# Fitting a nanobody to a KH domain protein

A surface that mixes charged and oily side chains poses a double problem. A binder must cover the nonpolar patches closely enough to exclude water, while leaving nearby charges either solvated or paired. The site considered here, on a K Homology (KH) domain-containing protein from Candidatus Altarchaeales, is such a surface: its helices, strands and loops set lysines and glutamates among aliphatic and aromatic residues.

Target sequence: MLPICNICAKTKVLCASCETKLKNEEISELDVKIAQMMYDFGKGEFGFEKAVDVGDFVVVLTQKEDIGKIIGPGGENLRKMEESVGTHIKIMGASSAEEMIYTLIFPANIVSTSRLYLADGRVIKKITINKNDVDKLKMDLHSIKKIVSNLLHTDVEIVVG

Starting nanobody: QVQLVESGGGLVQPGGSLRLSCAASGFTFSEYDMNWVRQPPGKGLEWVSGITPWSIFITYADSVEGRFTIIRDNDKKMVYLQMTSLKTEDTAVYYCARYDDFKYSDDGYHEGQGTQVTVSS

A model of the two together, with the target as the first chain:
Amino acid sequence: MLPICNICAKTKVLCASCETKLKNEEISELDVKIAQMMYDFGKGEFGFEKAVDVGDFVVVLTQKEDIGKIIGPGGENLRKMEESVGTHIKIMGASSAEEMIYTLIFPANIVSTSRLYLADGRVIKKITINKNDVDKLKMDLHSIKKIVSNLLHTDVEIVVG
Amino acid sequence: QVQLVESGGGLVQPGGSLRLSCAASGFTFSEYDMNWVRQPPGKGLEWVSGITPWSIFITYADSVEGRFTIIRDNDKKMVYLQMTSLKTEDTAVYYCARYDDFKYSDDGYHEGQGTQVTVSS
């Protein structure tokens, strides 16, 4: 399912409901752009939940069952979307928060998980990765944090220990 | 340069078993998730199962959970799909696939030539 309705994706004009989601930041301009392109390829047969731009590439979160459909035969759909967006697109399959974090930080190891108590009274999860593994990370820590906060909807502080 | 070669398909009766194999080369196998996907007759690709580099997380589509087992051997650069209790609905071409989830490179999606599984009386 696309993050905008199929009619909005087809016509390239947002209805009042989708405009409200965009205004309220429930969806982004990137989500709209990708949804419209994805509708052109799939006519609503496959979709995604959310996209995030981390600077060097875009991450698209989808159901594992849709990954092959998004990519298309020989990767042609993915390539066309990358050309339009102007950067690489990486497809992430939805899974547990634990599996998604493991995938993002691989091959780094988690040393500990604890709670961090913020001054405003919030309690967030603190994940400490092995300091000796930082050079092995596939992307910078800022990008990892952005993916986690945007796609997992989880308040997480990732630190090096 | 990435190569994935599937084998082990064939004709089998409902309730039967098959083991599919996938030989991988041309990349650092132990750094990537590996997946099985399938294409039933006249349909698009369906994801079947996935496994992380060191088998920490293993996932299955609802339609195959409890019947199929994905296994990887990083030393031999092999992925297997052990299929049991096969149904006519499992008839498809099965592909071994590598998704490039988190690299800056253009490696993207790779799959092999596929192996045909036919479940019929």

Residues are numbered sequentially along each chain, not by an antibody scheme. Every structure and every effect on binding is a computational judgment drawn from a model of the interface, not a measurement. Each trial modifies the working design, the best variant so far, and is compared with it.

## Trial 1: F57L

F57L, in the binder's second complementarity-determining region (CDR2), is predicted to destabilize the complex. Binder Phe57 rests against Glu98, Glu99 and Tyr102 on a target helix. With leucine, the model cannot place the binder reliably, so there are no new contacts to read. Leucine is still hydrophobic, which suggests that the size or flat face of the ring matters. Phe57 stays.

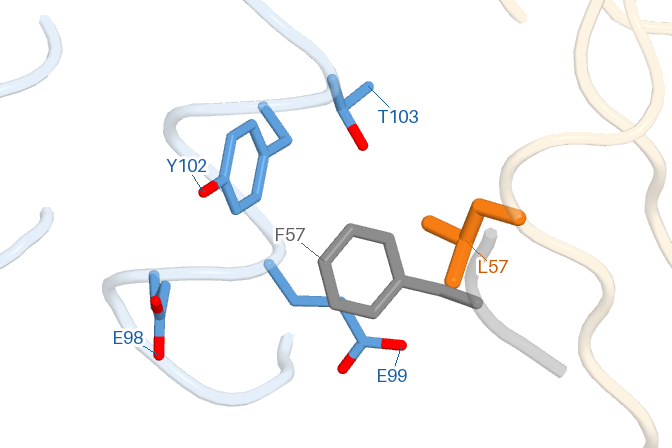
F57L beside target Glu98, Glu99, Tyr102 and Thr103, with the old side chain in gray, the new one in orange and target residues in blue. Here and below, any dashes link polar atoms that lie close in one sampled model; some don't hold up in repeat predictions, and the text doesn't count them.

## Trial 2: F57G

The F57G variant underperforms in silico. Glycine removes the whole side chain that lay against target Glu98, Glu99 and Tyr102, and again no dependable binding arrangement emerges. Extra loop flexibility may contribute, but loss of the ring is the simpler explanation for both replacements. The working design is unchanged.

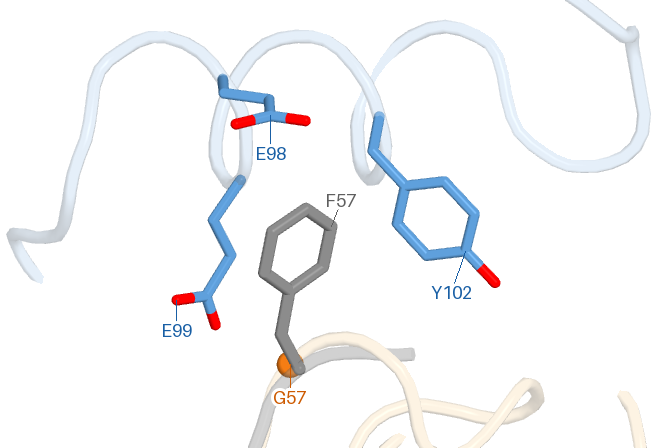
F57G, laid onto the earlier design's pose, near target Glu98, Glu99 and Tyr102.

## Trial 3: P53L/K103Q

With P53L/K103Q, the nanobody is predicted to bind more weakly. In the working design, CDR2 Pro53 sits against target Phe106, while CDR3 Lys103 only grazes target Lys90. The variant's placement is too uncertain to interpret. Proline restrains a loop and pairs well with aromatic rings, so its loss is a plausible cause, but the two replacements cannot be separated. Neither is kept.

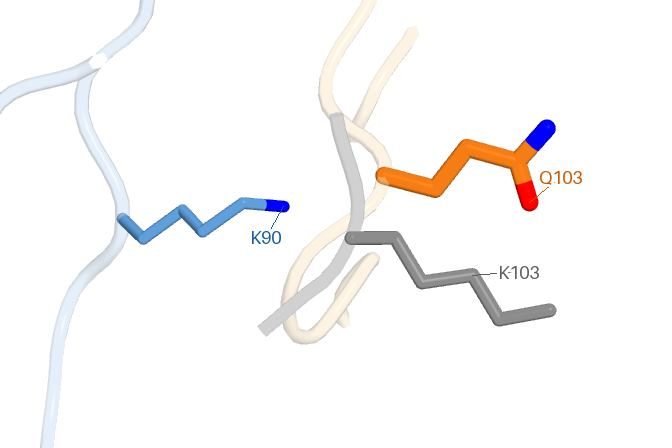
The K103Q replacement next to target Lys90.

## Trial 4: T59Y

T59Y, on the strand leaving CDR2, leaves predicted binding about the same. Binder Thr59 hydrogen-bonds to target Lys64, whereas tyrosine lies against Lys64 and Glu99 without that bond. Elsewhere, binder Glu111 gains a hydrogen bond to the backbone of target Gly74, and binder Phe57 loses touch with target Glu98. The gains and losses may cancel, and Thr59 remains.

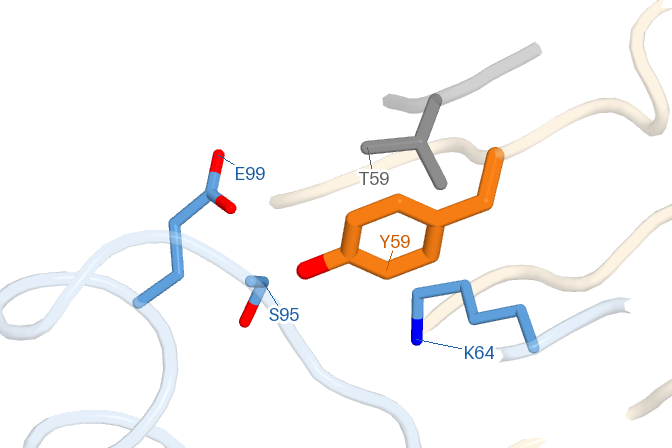
T59Y among target Lys64, Ser95 and Glu99.

## Trial 5: Y104F

The CDR3 replacement Y104F is essentially neutral in silico. Binder Tyr104 only brushes target Lys90, and phenylalanine makes similarly faint contact with target Lys90 and Lys138. The hydroxyl group that distinguishes them seems to contribute little in this arrangement. The replacement is not carried forward.

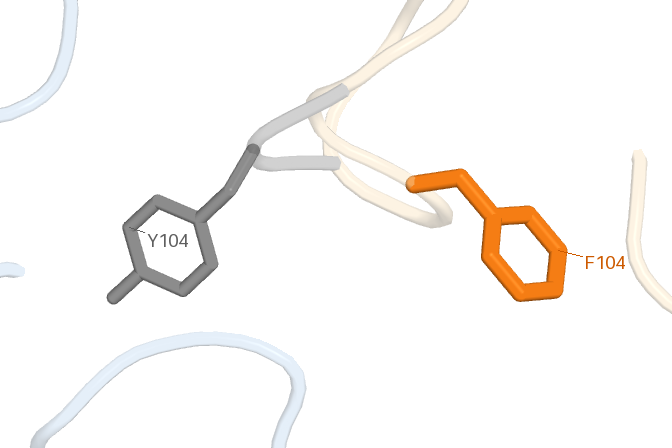
Y104F, with the old binder laid onto the new pose and no target residue close enough to draw.

## Trial 6: I56Q

I56Q, in CDR2, makes no appreciable difference to predicted stability. Both isoleucine and glutamine lean on target Tyr102. Glutamine has a polar tip, but its methylene groups can still meet a ring, which may be why it is tolerated. The working design keeps Ile56.

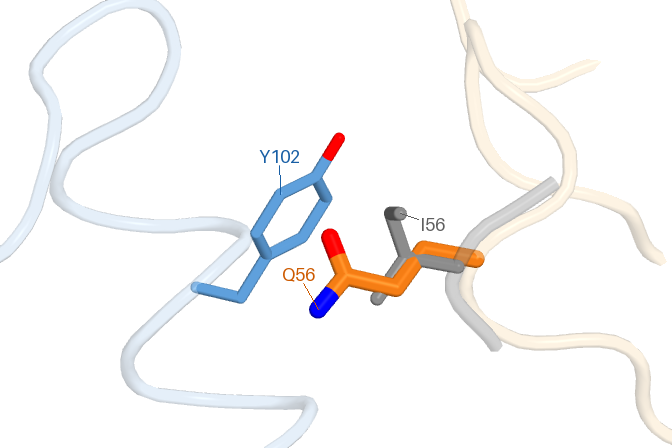
I56Q alongside target Tyr102.

## Trial 7: F102S

F102S, in CDR3, is predicted to destabilize the complex. Binder Phe102 reaches a largely nonpolar patch formed by target Met92, Thr103, Leu104, Lys138 and Met139. The serine variant yields no trustworthy docked structure. A small polar side chain probably cannot cover this patch as the ring does, so Phe102 is retained.

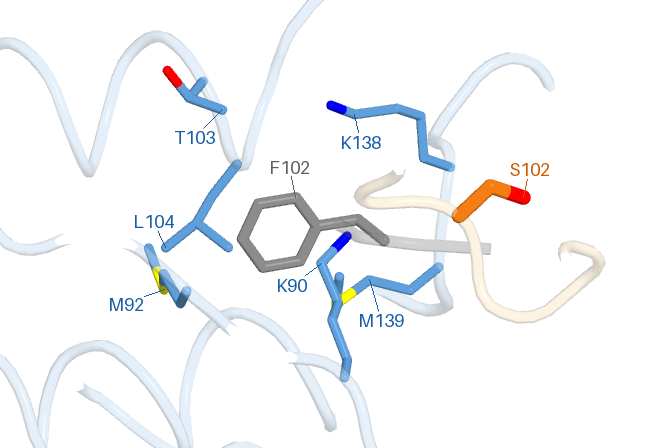
F102S with target Lys90, Met92, Thr103, Leu104, Lys138 and Met139.

## Trial 8: T59W/Y104M

The double replacement T59W/Y104M outperforms the working design in silico. Binder Trp59 gives up threonine's hydrogen bond to target Lys64, but spreads over target Lys64, Ser95 and Glu99 and hydrogen-bonds to Glu99. An indole NH is a natural donor for a carboxylate.

Binder Met104 contacts target Asp56, where tyrosine only skimmed target Lys90, and binder Asp101 gains a backbone hydrogen bond with target Lys138. Either replacement, or both, could account for the gain. Both enter the working design.

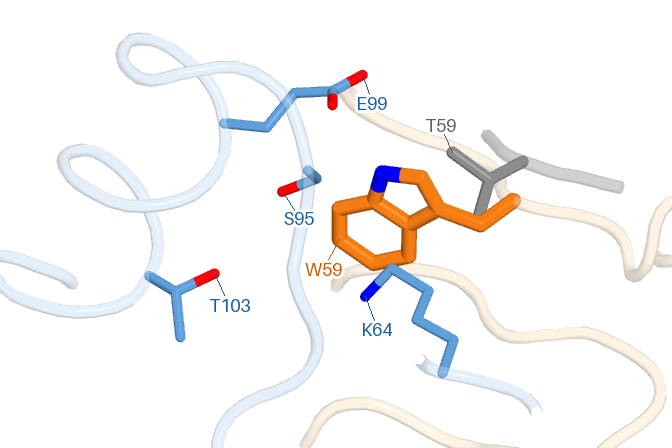
T59W among target Lys64, Ser95, Glu99 and Thr103.

## Trial 9: P53Y/W54M

The P53Y/W54M variant is predicted to bind far more weakly. Binder Pro53 and Trp54, neighbours in CDR2, both press against Phe106 in a target loop. Once they are replaced, the model finds no convincing fit. Exchanging a rigid proline and a broad indole for a bulky ring and a flexible chain probably spoils the local shape, though each replacement's share is unknown. Both are discarded.

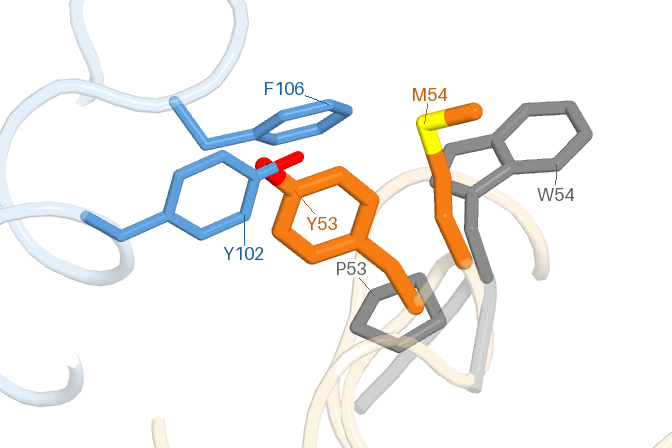
P53Y/W54M near target Tyr102 and Phe106.

## Trial 10: D101F

D101F, in CDR3, is predicted to stabilize the complex. Binder Asp101 offers only a backbone hydrogen bond with target Lys138. Phenylalanine instead nestles among target Val59, Lys90, Ile91, Met92, Thr103 and Leu104. This mostly nonpolar surface should suit a ring better than a carboxylate, which is costly to strip of water.

The binder also shifts. Its Phe102 gains a backbone hydrogen bond with target Lys90 while leaving target Phe57 and Val59. Binder Met104 reaches target Ile71 and Leu78, and binder Leu45 parts from target Gly68. The benefit may therefore include the repositioning as well as the ring itself. Phe101 is carried forward.

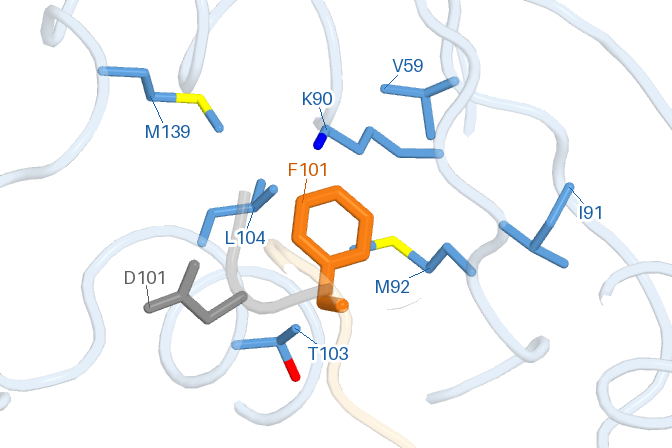
D101F surrounded by target Val59, Lys90, Ile91, Met92, Thr103, Leu104 and Met139.

## Trial 11: I56L

I56L underperforms in silico. Leucine touches target Tyr102 just as isoleucine does, and the differences lie in CDR3. Binder Phe101 adds contact with target Met139. Binder Ser105 trades its interactions with target Leu78 and Arg79 for hydrogen bonds to target Glu82 and the Ile89 backbone, and binder Tyr109 loses a backbone hydrogen bond with target Gly72. These mixed changes do not explain why leucine fares worse when glutamine was tolerated in an earlier design. Ile56 stays.

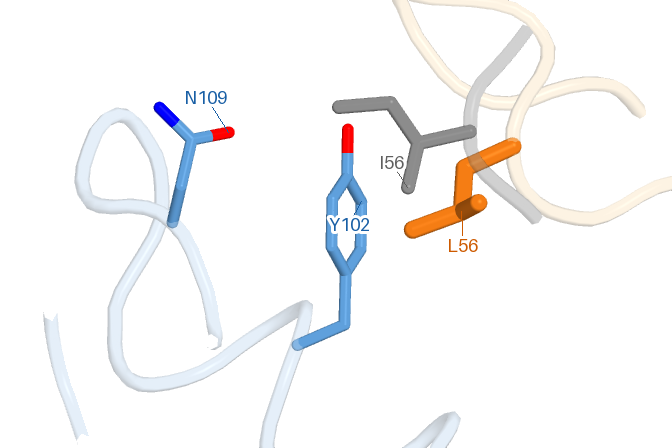
I56L beside target Tyr102 and Asn109.

## Trial 12: W59H

With W59H, the nanobody is predicted to bind more tightly. In the current working design, Trp59 contacts and hydrogen-bonds to target Glu99. Histidine preserves both interactions and also meets target Lys64. Farther away, binder Glu31 reaches target Phe106 and binder Ser105 hydrogen-bonds to target Glu82, while binder Tyr109 loses its backbone bond with target Gly72.

Histidine and tryptophan both make a bond to target Glu99 that threonine and tyrosine lack, and the smaller ring may fit more easily between the target's charged side chains. His59 joins the working design.

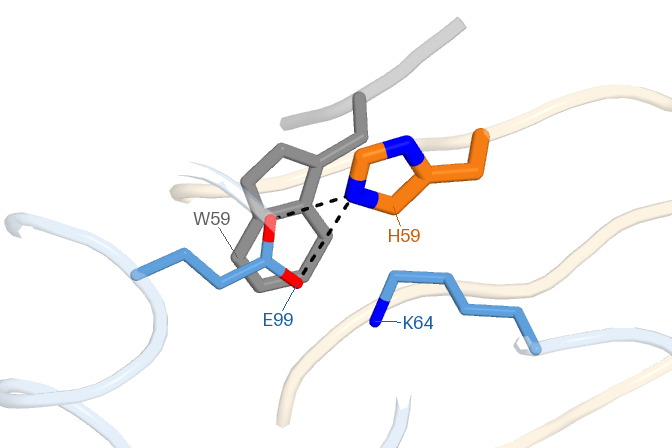
W59H with target Lys64 and Glu99.

## Trial 13: F101M

F101M is predicted to destabilize the complex severely. Methionine keeps the ring's contacts with target Lys90, Met92 and Leu104, but loses Val59, Ile91 and Thr103. Binder Met104 moves from target Ile71 and Leu78 to His88, and binder Glu31 leaves target Phe106. Binder Tyr99 gains packing and a hydrogen bond at target Ile91, evidently without making up the loss. Hydrophobicity alone appears insufficient at position 101, where the breadth and rigidity of a ring probably matter. Phe101 remains.

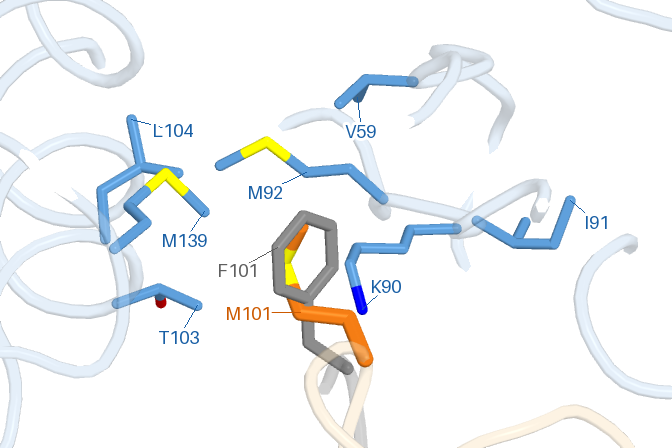
F101M among target Val59, Lys90, Ile91, Met92, Thr103, Leu104 and Met139.

## Trial 14: F102G

The F102G variant underperforms by a wide margin in silico. Binder Phe102 lies against target Leu104, Lys138 and Met139 and forms a backbone hydrogen bond with target Lys90. Glycine scarcely reaches either lysine.

The binder shifts, and its Phe101 leaves target Ile91 while engaging Lys138 and Met139. Binder Met104 exchanges target Ile71 and Leu78 for Asp56. Taken with F102S, this suggests that the ring at 102 both covers nonpolar surface and helps position the loop. It is kept.

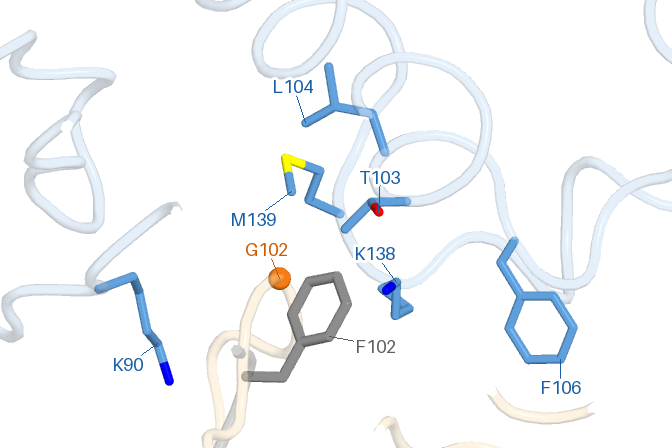
F102G near target Lys90, Thr103, Leu104, Phe106, Lys138 and Met139.

## Trial 15: T52V

T52V, in CDR2, outperforms the working design in silico. Threonine and valine have nearly the same shape, and both rest on target Tyr102. Elsewhere, binder Ser105 loses its hydrogen bond to target Glu82, so the contacts alone do not account for the gain. One possibility is that a methyl group is cheaper than a hydroxyl to bury beside the aromatic ring. Val52 is adopted.

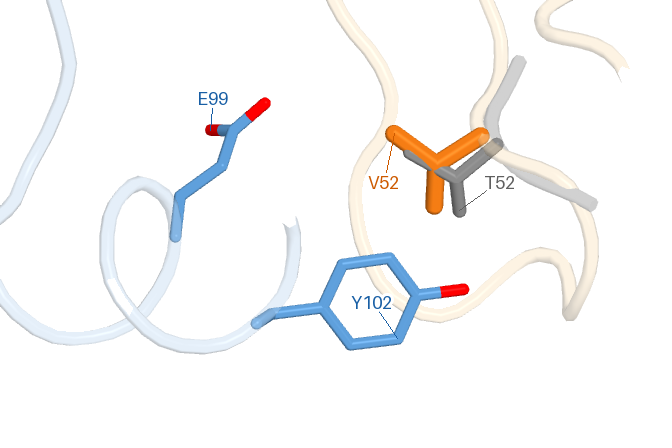
T52V next to target Glu99 and Tyr102.

## The resulting design

The best design overall carries T52V/W59H/D101F/Y104M along the path above, which amounts to T52V/T59H/D101F/Y104M relative to the start. It is predicted to bind far more tightly than the starting nanobody, and its interface is modelled with confidence.

Final sequence: QVQLVESGGGLVQPGGSLRLSCAASGFTFSEYDMNWVRQPPGKGLEWVSGIVPWSIFIHYADSVEGRFTIIRDNDKKMVYLQMTSLKTEDTAVYYCARYDFFKMSDDGYHEGQGTQVTVSS

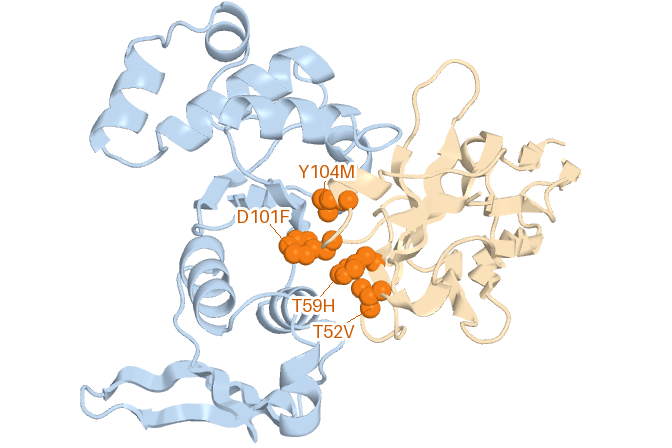
The whole final complex, with the target in pale blue, the binder in pale orange and side chains that differ from the start as orange spheres.

## What this target wants from a binder

The predictions favor adjacent aromatic rings at binder positions 101 and 102, covering the target surface around Ile91, Met92, Leu104 and Met139. Binder Tyr99, Met104 and Tyr109 extend the interface around target Ile71, although their individual contributions are not established.

Along the target helix bearing Glu99 and Tyr102, the predictions favor a small nonpolar residue at binder position 52, phenylalanine at 57 and a compact hydrogen-bonding ring at 59. They also favor keeping binder Pro53 and Trp54 against target Phe106, though that evidence comes from paired replacements.

The choices to avoid, by the same predictions, are aspartate or methionine at binder position 101, serine or glycine at 102, and leucine or glycine at 57. Position 56 tolerates glutamine but disfavors leucine, so chemical similarity alone is an unreliable guide on this surface.